# Minibinder mutations against dCMP deaminase

The target is dCMP deaminase.

Target sequence: MNKKLENRCSWQEYFMRLCETVAERGTCDRAYVGAIIVNSENRIVSTGYNGSISGDKHCSEVGHEMRDGHCIRTIHAEQNALYYCAKEGISVKDCSIYVTHFPCLNCTKAIIQAGIKHIYYRTGYRIDEYAIKLLQSSNVLYTKL

Starting binder sequence: DEEEMRFLQKLQREFEKVAKKNPGDDAEELGRKFIKLAKDFIEKHGMNYTEEEIEDIVNYNML

Modelled complex:
Amino acid sequence: MNKKLENRCSWQEYFMRLCETVAERGTCDRAYVGAIIVNSENRIVSTGYNGSISGDKHCSEVGHEMRDGHCIRTIHAEQNALYYCAKEGISVKDCSIYVTHFPCLNCTKAIIQAGIKHIYYRTGYRIDEYAIKLLQSSNVLYTKL
Amino acid sequence: DEEEMRFLQKLQREFEKVAKKNPGDDAEELGRKFIKLAKDFIEKHGMNYTEEEIEDIVNYNML
């Protein structure tokens, strides 16, 4: 009892572990990215992983389509999580988003405009300087776990 | 830390230069160039990353 309670992980560690599990569903064989959107009551309202749009073939089936050094076949995990909410009429205003990797500039803009107030990320191998500027000017917090 | 973030941002700009110079490269060809560039850049700047971390850096920058 006491040992188990003392080792109980924080909400942030819990959600990041779940986020890494979501990433395992990704269909891009070069990198696996997961995202989870969590509301103020610590409920998961959406998940997403990087992959092809619905009805398109996966990169594992047909390979990557590269443009300017980036794969353009897939939608990023953050976008998938947000677009699920748009499709189902779920508000993400004042939510937090957990992502395995720091969001690219386009995803950062989407997260800000959707009304998310806190980004939690595990790995920052690509951190766009302008994305940071936008987060700071929009008072959206970003925390590496 | 700030030093690591600045290093990774500089490396990202070098990846972009290589991609622009090689618009016909497929993912495999570009990935090999990115790995070589990353290893050279890491050594030049005295940074330490494992082989697995280097692969992750490259692959994520190609998303």

All structures and binding outcomes described here come from computational prediction, and none has been measured.

1. The first mutant combines E28D in the binder's second helix with N59F in its third. E28 only grazes the target's R30, while N59 lies against R30 and hydrogen-bonds to it, including to its backbone. The pair is predicted to weaken binding, and the starting design remains the baseline. The model cannot place this mutant with confidence. Phenylalanine lacks the amide that asparagine uses for hydrogen bonding, which is a plausible cost, although this mutant cannot separate the two changes.

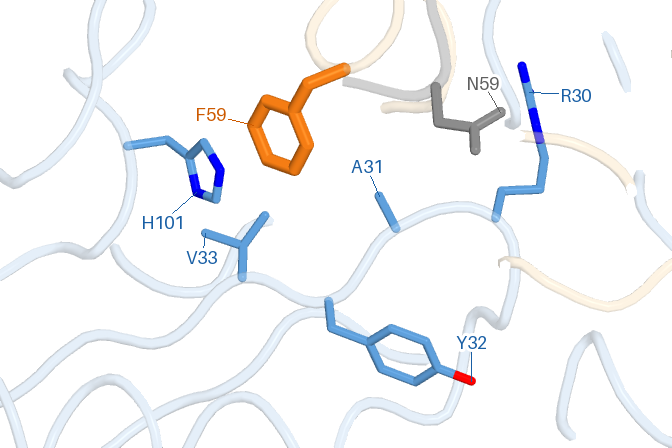
N59F beside target residues R30, A31, Y32, V33 and H101, with the old side chain in gray, the new one in orange and the target's residues in blue. Here and below, any dashes link polar atoms that lie close in one sampled model; some don't hold up in repeat predictions, and the text doesn't count them.

2. M5N, D56T and I57L are made together. M5, in the first helix, packs against the target's I127, and D56 and I57, in the third, both rest on the target's Y125. Computed binding goes down, so none is kept. No reliable pose emerges. A short, polar asparagine may cover I127 less well than methionine does, but the altered shapes and lost charge next to Y125 could matter as much.

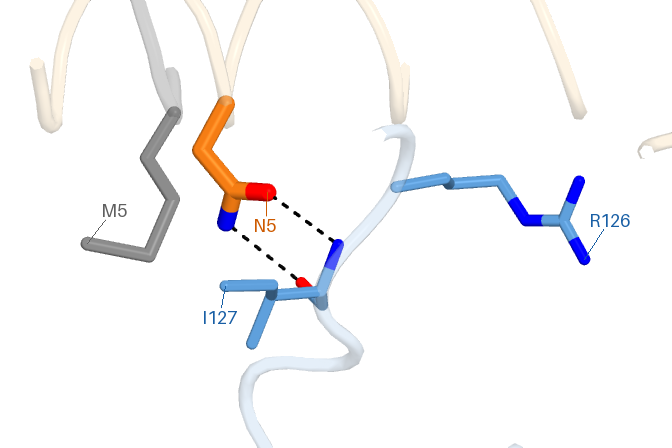
M5N with target residues R126 and I127.

3. Y60I replaces a third-helix tyrosine that contacts the target's V33, H101 and R126 and hydrogen-bonds to the backbone of its F102. This mutant is a better predicted binder and becomes the baseline. I60 still packs against H101 and R126, adds Y125, and hydrogen-bonds to R126 through its own backbone. The V33 and F102 contacts disappear, as does the packing of the binder's L63 on the target's A31. The smaller, branched side chain probably lets this end of the helix settle against the target's Y125–R126 loop, a fit that seems to be worth more than the tyrosine's reach.

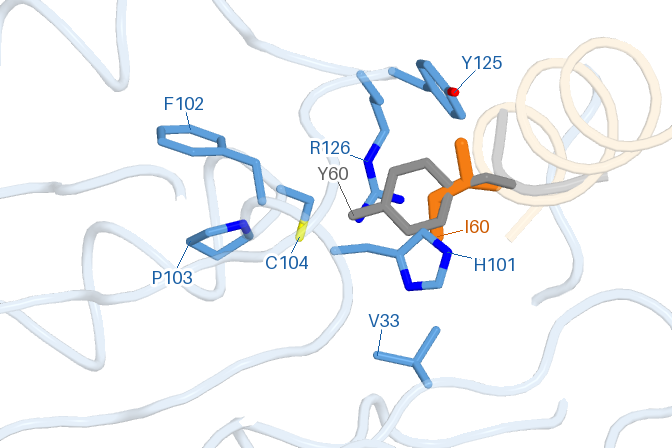
Y60I among target residues V33, H101, F102, Y125 and R126.

4. Next come L8M and Q9I in the first helix, with D56E in the third. On the target, L8 touches Y125, Q9 lies against E129 and hydrogen-bonds to the backbone of I127, and D56 packs on Y125 while hydrogen-bonding to H101. Predicted affinity is much higher, and all three mutations enter the baseline. M8 and E56 keep their predecessors' partners, while I9 trades the hydrogen bond for packing against I127 and stays in touch with E129. Elsewhere, the binder's E4 forms a salt bridge with the target's K144, its R13 regains one with E129, and its M5 reaches I132. Better nonpolar cover of I127 and a better seated first helix may explain the gain, though no single mutation can be credited.

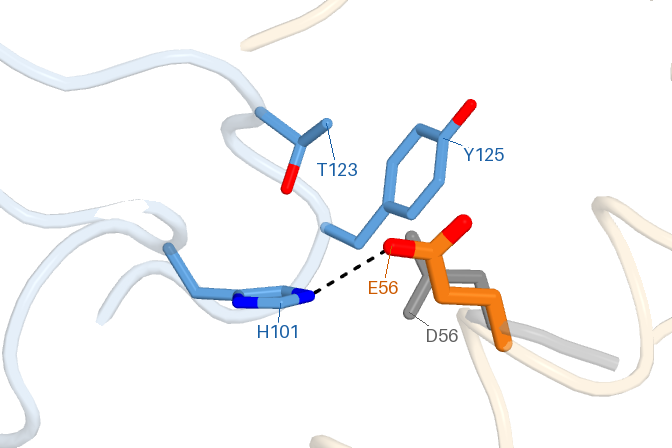
D56E next to target residues H101, T123 and Y125.

5. L63Q changes the binder's last residue, which sits loosely among target residues including A31, V33, N50, H70 and H76. Computed binding is essentially unchanged, and the baseline keeps leucine. Q63 packs against H76 and makes a backbone hydrogen bond to H70. That bond needs no particular side chain, and the mixed polar and nonpolar surroundings appear to accept a neutral amide about as readily as a hydrocarbon.

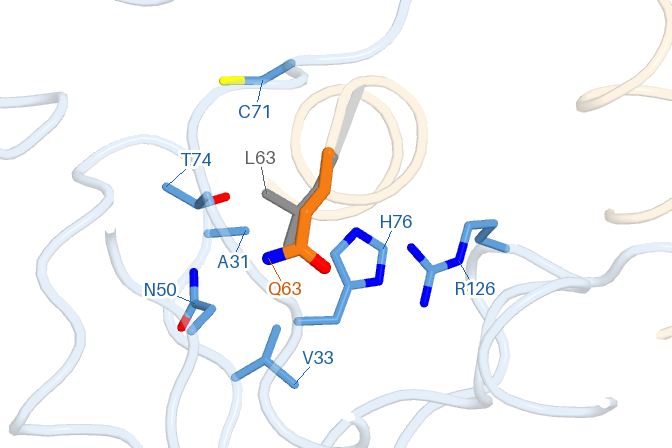
L63Q surrounded by target residues A31, V33, N50, C71, T74, H76 and R126.

6. E28D is now made alone, shortening the second-helix acid that has only marginal contact with the target's R30. Predicted affinity stays about level, and the mutation is not adopted. D28 does form a salt bridge with R30, but a charge pair at the edge of an interface may gain little over contact with water. The result also points to N59F as the likelier cause of the loss in mutant 1, although the baseline has changed since then.

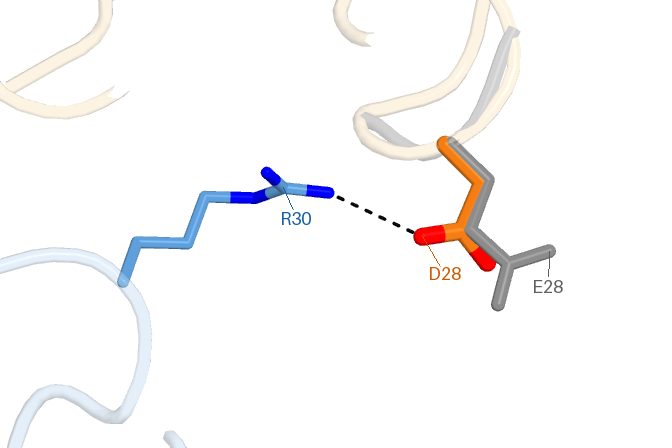
E28D and the target's R30.

7. A27S adds a hydroxyl to a second-helix alanine that sits against the target's H64 and M66. By the model, the mutant is about as likely to bind as the baseline, which stays as it is. S27 preserves that packing and adds a hydrogen bond to the target's R30. Serine is evidently small enough to fit, and its new bond may simply replace one it would otherwise make with water.

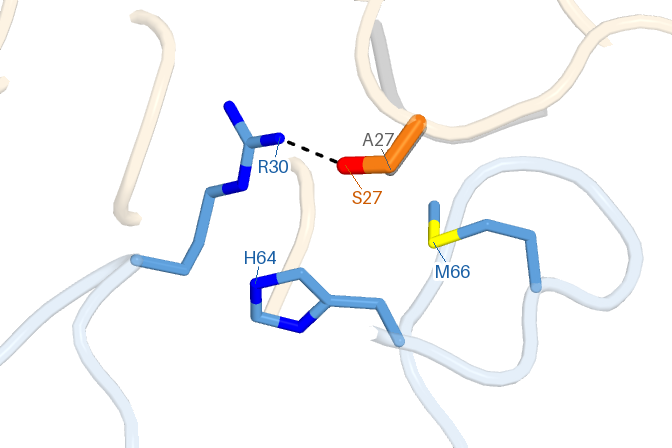
A27S near target residues R30, H64 and M66.

8. D26K reverses a charge in the loop before the second helix, and M62I changes the end of the third. D26 just brushes the target's M66. M62 packs against the target's R30 and M66 and shares a backbone-to-backbone hydrogen bond with its C71. This is a far poorer predicted binder, and both mutations are dropped. Its position on the target is uncertain. Isoleucine branches close to the main chain and might disturb the pairing with C71, while lysine would bring positive charge to the part of the binder near R30. Either could be responsible.

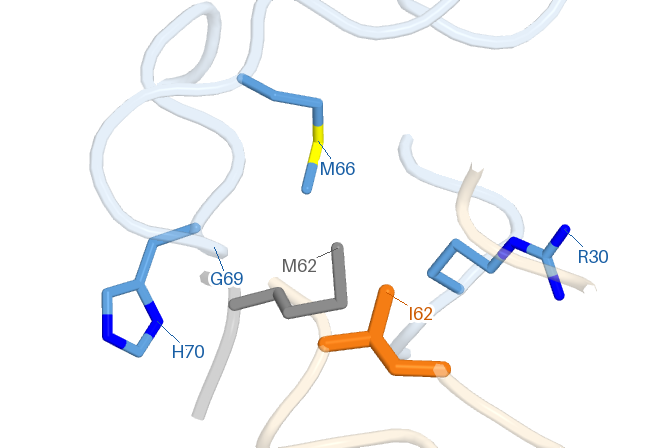
M62I with target residues R30, M66, G69 and H70.

9. M8E and E56Y alter residues that approach the target's Y125 from the first and third helices. Both pack against that tyrosine, and E56 also hydrogen-bonds to the target's H101. Computed binding falls sharply, leaving the baseline in place. The model offers no dependable complex to inspect. Glutamate at position 8 would put a charge where leucine and methionine supply nonpolar cover, and a rigid ring at position 56 may not reproduce the bond to H101 that both aspartate and glutamate make.

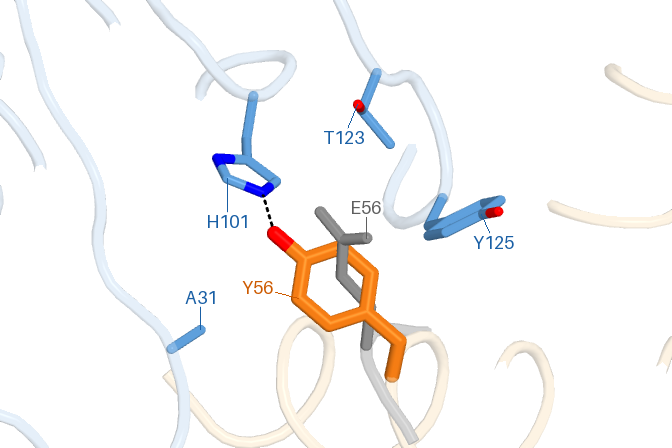
E56Y beside target residues A31, H101, T123 and Y125.

10. I9K and I57K put lysines in place of two isoleucines. I9, in the first helix, contacts the target's I127 and E129, and I57, in the third, contacts its Y125. Together they are predicted to weaken binding greatly, and neither is retained. No well-defined binding mode is found. Although K9 could in principle pair with E129, the likely cost of bringing charges onto I127 and Y125 seems to dominate. How that cost divides between the two positions is unknown.

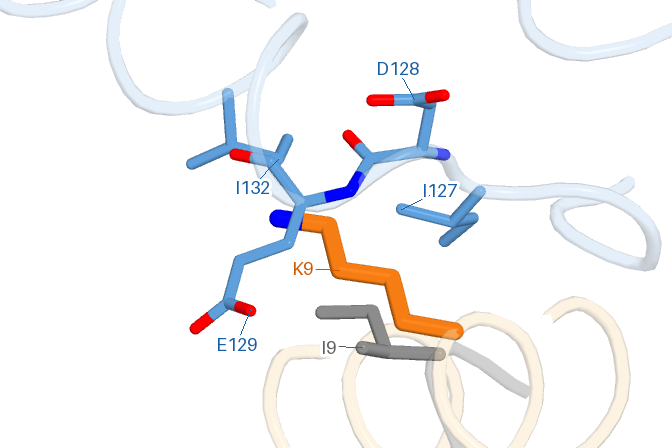
I9K, superimposed on the baseline's pose, with target residues I127, D128, E129 and I132.

11. This mutant carries L30I and L63F. L30, in the second helix, packs against the target's G69, and L63 has only light contacts around the target's H70 and H76. Predicted affinity hardly moves, so the baseline is unchanged. F63 packs against the target's A31, V33, N50 and H76, with a backbone hydrogen bond to H70, whereas I30 leaves G69 and merely skims M66. The binder's E16 gains a hydrogen bond to H70 and is no longer close to the like-charged D128 of the target. There is apparently room for a ring at position 63, but filling it brings no net benefit in this combination.

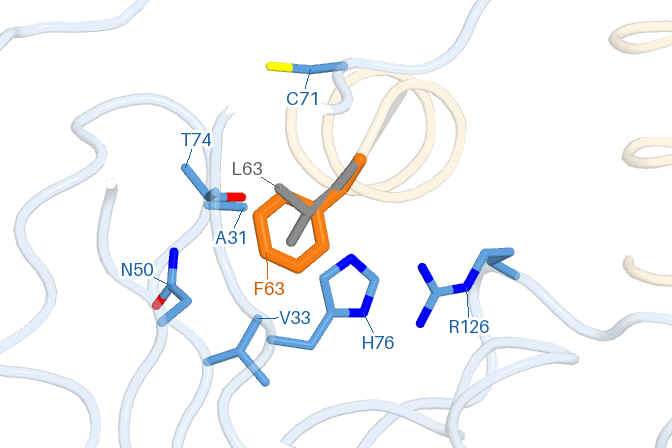
L63F among target residues A31, V33, N50, C71, T74, H76 and R126.

12. Q12H is paired with L30I. Q12, in the first helix, hydrogen-bonds to the backbone of the target's D128, and L30 rests on its G69. Computed binding goes up, and both mutations join the baseline. H12 exchanges the hydrogen bond for packing against I127 and D128, while I30 only lightly touches the target's M66 and G69. The binder's M8 now reaches I127 too, though M5 loses I132. The binder's E16 again bonds to H70 and escapes the repulsion from D128. Since L30I and that E16 shift also occur in mutant 11 without a gain, closer packing around I127 is the more attractive explanation, but Q12H is not tested alone.

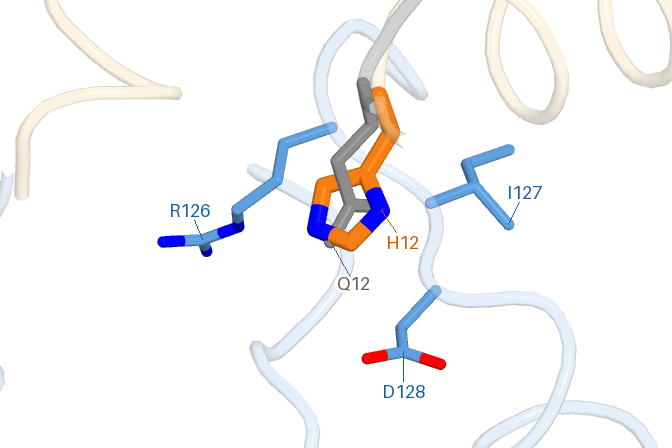
Q12H next to target residues R126, I127 and D128.

13. M62L changes the third-helix methionine that, in the current baseline, packs against the target's R30 and pairs its backbone with that of C71. The mutant is neither a better nor a poorer predicted binder, and methionine stays. L62 preserves both interactions, while the backbone hydrogen bond from the binder's L63 switches from the target's H70 to its H76. Leucine is similar in size to methionine and, unlike isoleucine, does not branch next to the main chain, which may be why it fits.

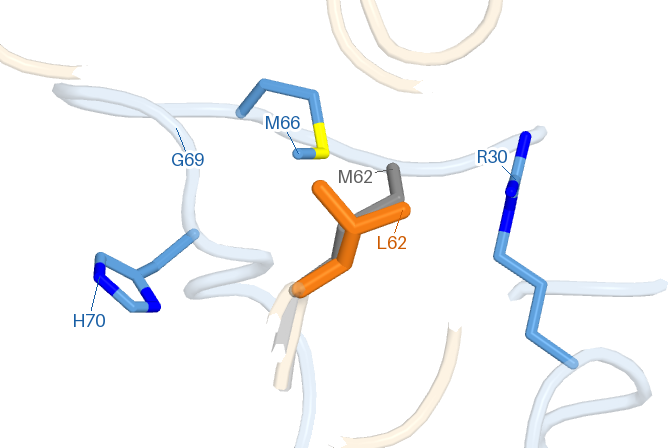
M62L with target residues R30, M66, G69 and H70.

14. M8F, E53A and M62F are introduced together. On the target, M8 covers Y125 and I127, the third-helix E53 makes only glancing contact with Y125, and M62 meets R30 and C71. The model finds this mutant much less likely to bind, and it is set aside. It has no trustworthy pose. Positions 8 and 62 each accept leucine or methionine, so rigid aromatic rings may be too bulky there, but the removal of E53's charge could also account for the loss.

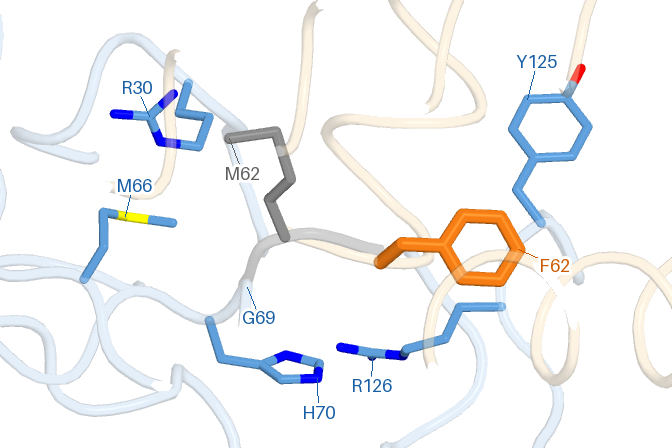
M62F, overlaid on the baseline's pose, with target residues R30, M66, G69, H70, Y125 and R126.

15. L63D places an acid at the binder's C-terminus, where leucine now packs against the target's H76 and makes a backbone hydrogen bond to its H70. Predicted affinity is far lower, so L63 remains. The mutant cannot be confidently positioned. Glutamine and phenylalanine are both tolerated here on an earlier baseline, which suggests that the trouble is aspartate's charge or short reach rather than polarity itself. A second carboxylate beside the chain's own may be costly to shield from water.

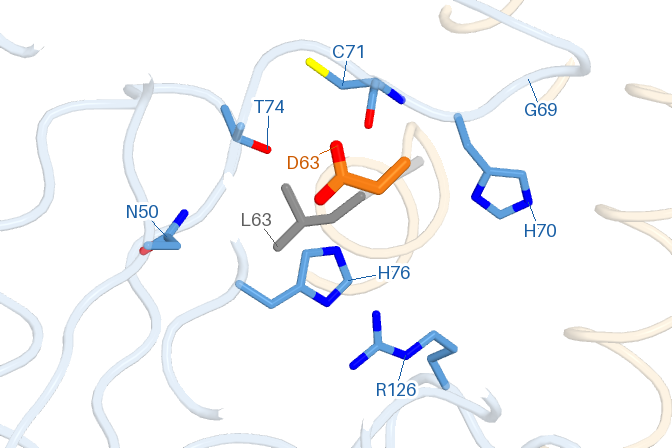
L63D, laid onto the baseline's pose, among target residues N50, H70, C71, T74, H76 and R126.

16. E53L makes a third-helix glutamate nonpolar at a position that scarcely touches the target's Y125. This single mutation is predicted to weaken binding severely and is not carried forward. No convincing complex results, and the faint original contact does not explain so large an effect. E53 may matter for the binder's own structure or charge balance. Its replacement could therefore have contributed in mutant 14 as well, so the phenylalanines there cannot be assumed to be the cause.

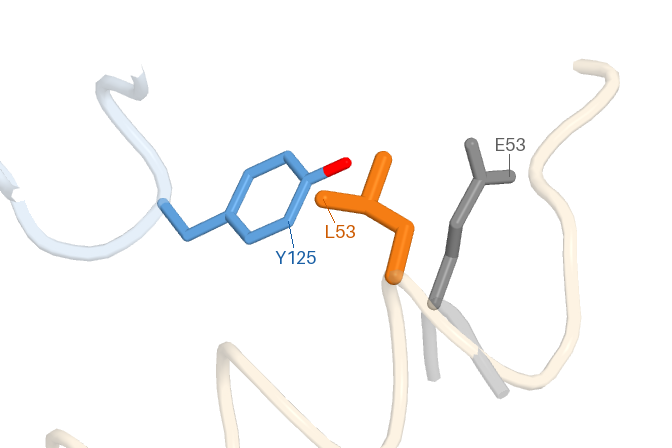
E53L, superimposed on the baseline's pose, with the target's Y125.

17. E4Y and M8V in the first helix are combined with D25V in the loop after it. E4 forms a salt bridge with the target's K144, M8 packs against its Y125 and I127, and D25 lies at the fringe of its M66. Computed binding goes down steeply, and the baseline stands. The mutant's placement is again unresolved. Tyrosine cannot keep the salt bridge, valine may be too short to span Y125 and I127, and losing D25 could unsettle the binder's loop. These effects cannot be told apart.

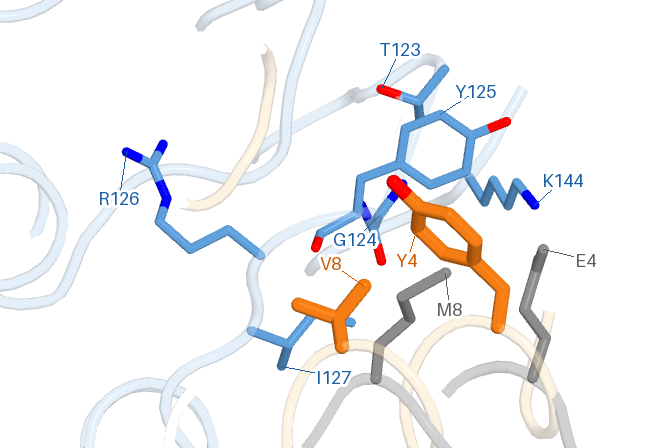
M8V and E4Y, overlaid on the baseline's pose, with target residues Y125, R126, I127 and K144.

The best design overall is mutant 12, which differs from the start by L8M, Q9I, Q12H, L30I, D56E and Y60I. It is a far better predicted binder than the starting design, and its interface is modelled with confidence.

Final binder sequence: DEEEMRFMIKLHREFEKVAKKNPGDDAEEIGRKFIKLAKDFIEKHGMNYTEEEIEEIVNINML

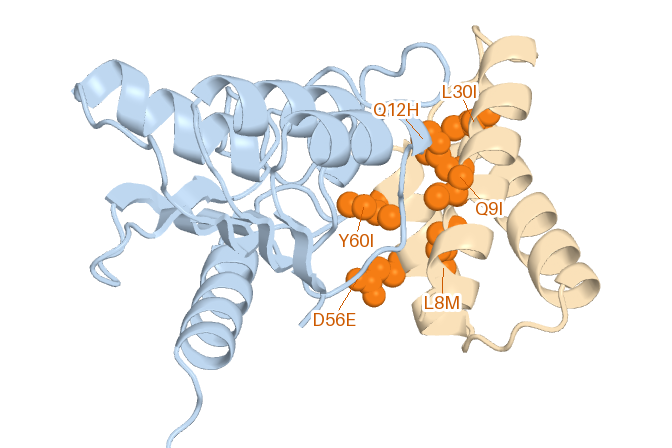
The whole final complex, with the target in pale blue, the binder in pale orange and the side chains that differ from the start as orange spheres.

The predictions favor a binder that packs closely around the target's Y125–D128 stretch. From the first helix, that means nonpolar side chains at positions 5, 8 and 9, as in M5, M8 and I9, with H12 lying against the target's I127 and D128. From the third, it means aliphatic residues at 57 and 60 against the target's Y125, with isoleucine preferred to tyrosine at 60, and an acid at 56 that can bond to the target's H101. Around this core, the binder's D1 and E4 pair with the target's K144, and its R13 with the target's E129.

Near the binder's C-terminus, the favored design keeps the amide of N59 against the target's R30, and positions 61 to 63 make backbone bonds to the target's H70 and C71. Methionine or leucine suits position 62, and position 63 accepts varied uncharged side chains. Extra polar bonds from positions 27 and 28 to the target's R30 bring no predicted gain. The clearest things to avoid are aspartate at 63 and leucine in place of E53. Charges at 8, 9 or 57, and aromatic or β-branched residues at 8 or 62, also look unfavorable, though that evidence comes only from combined mutations.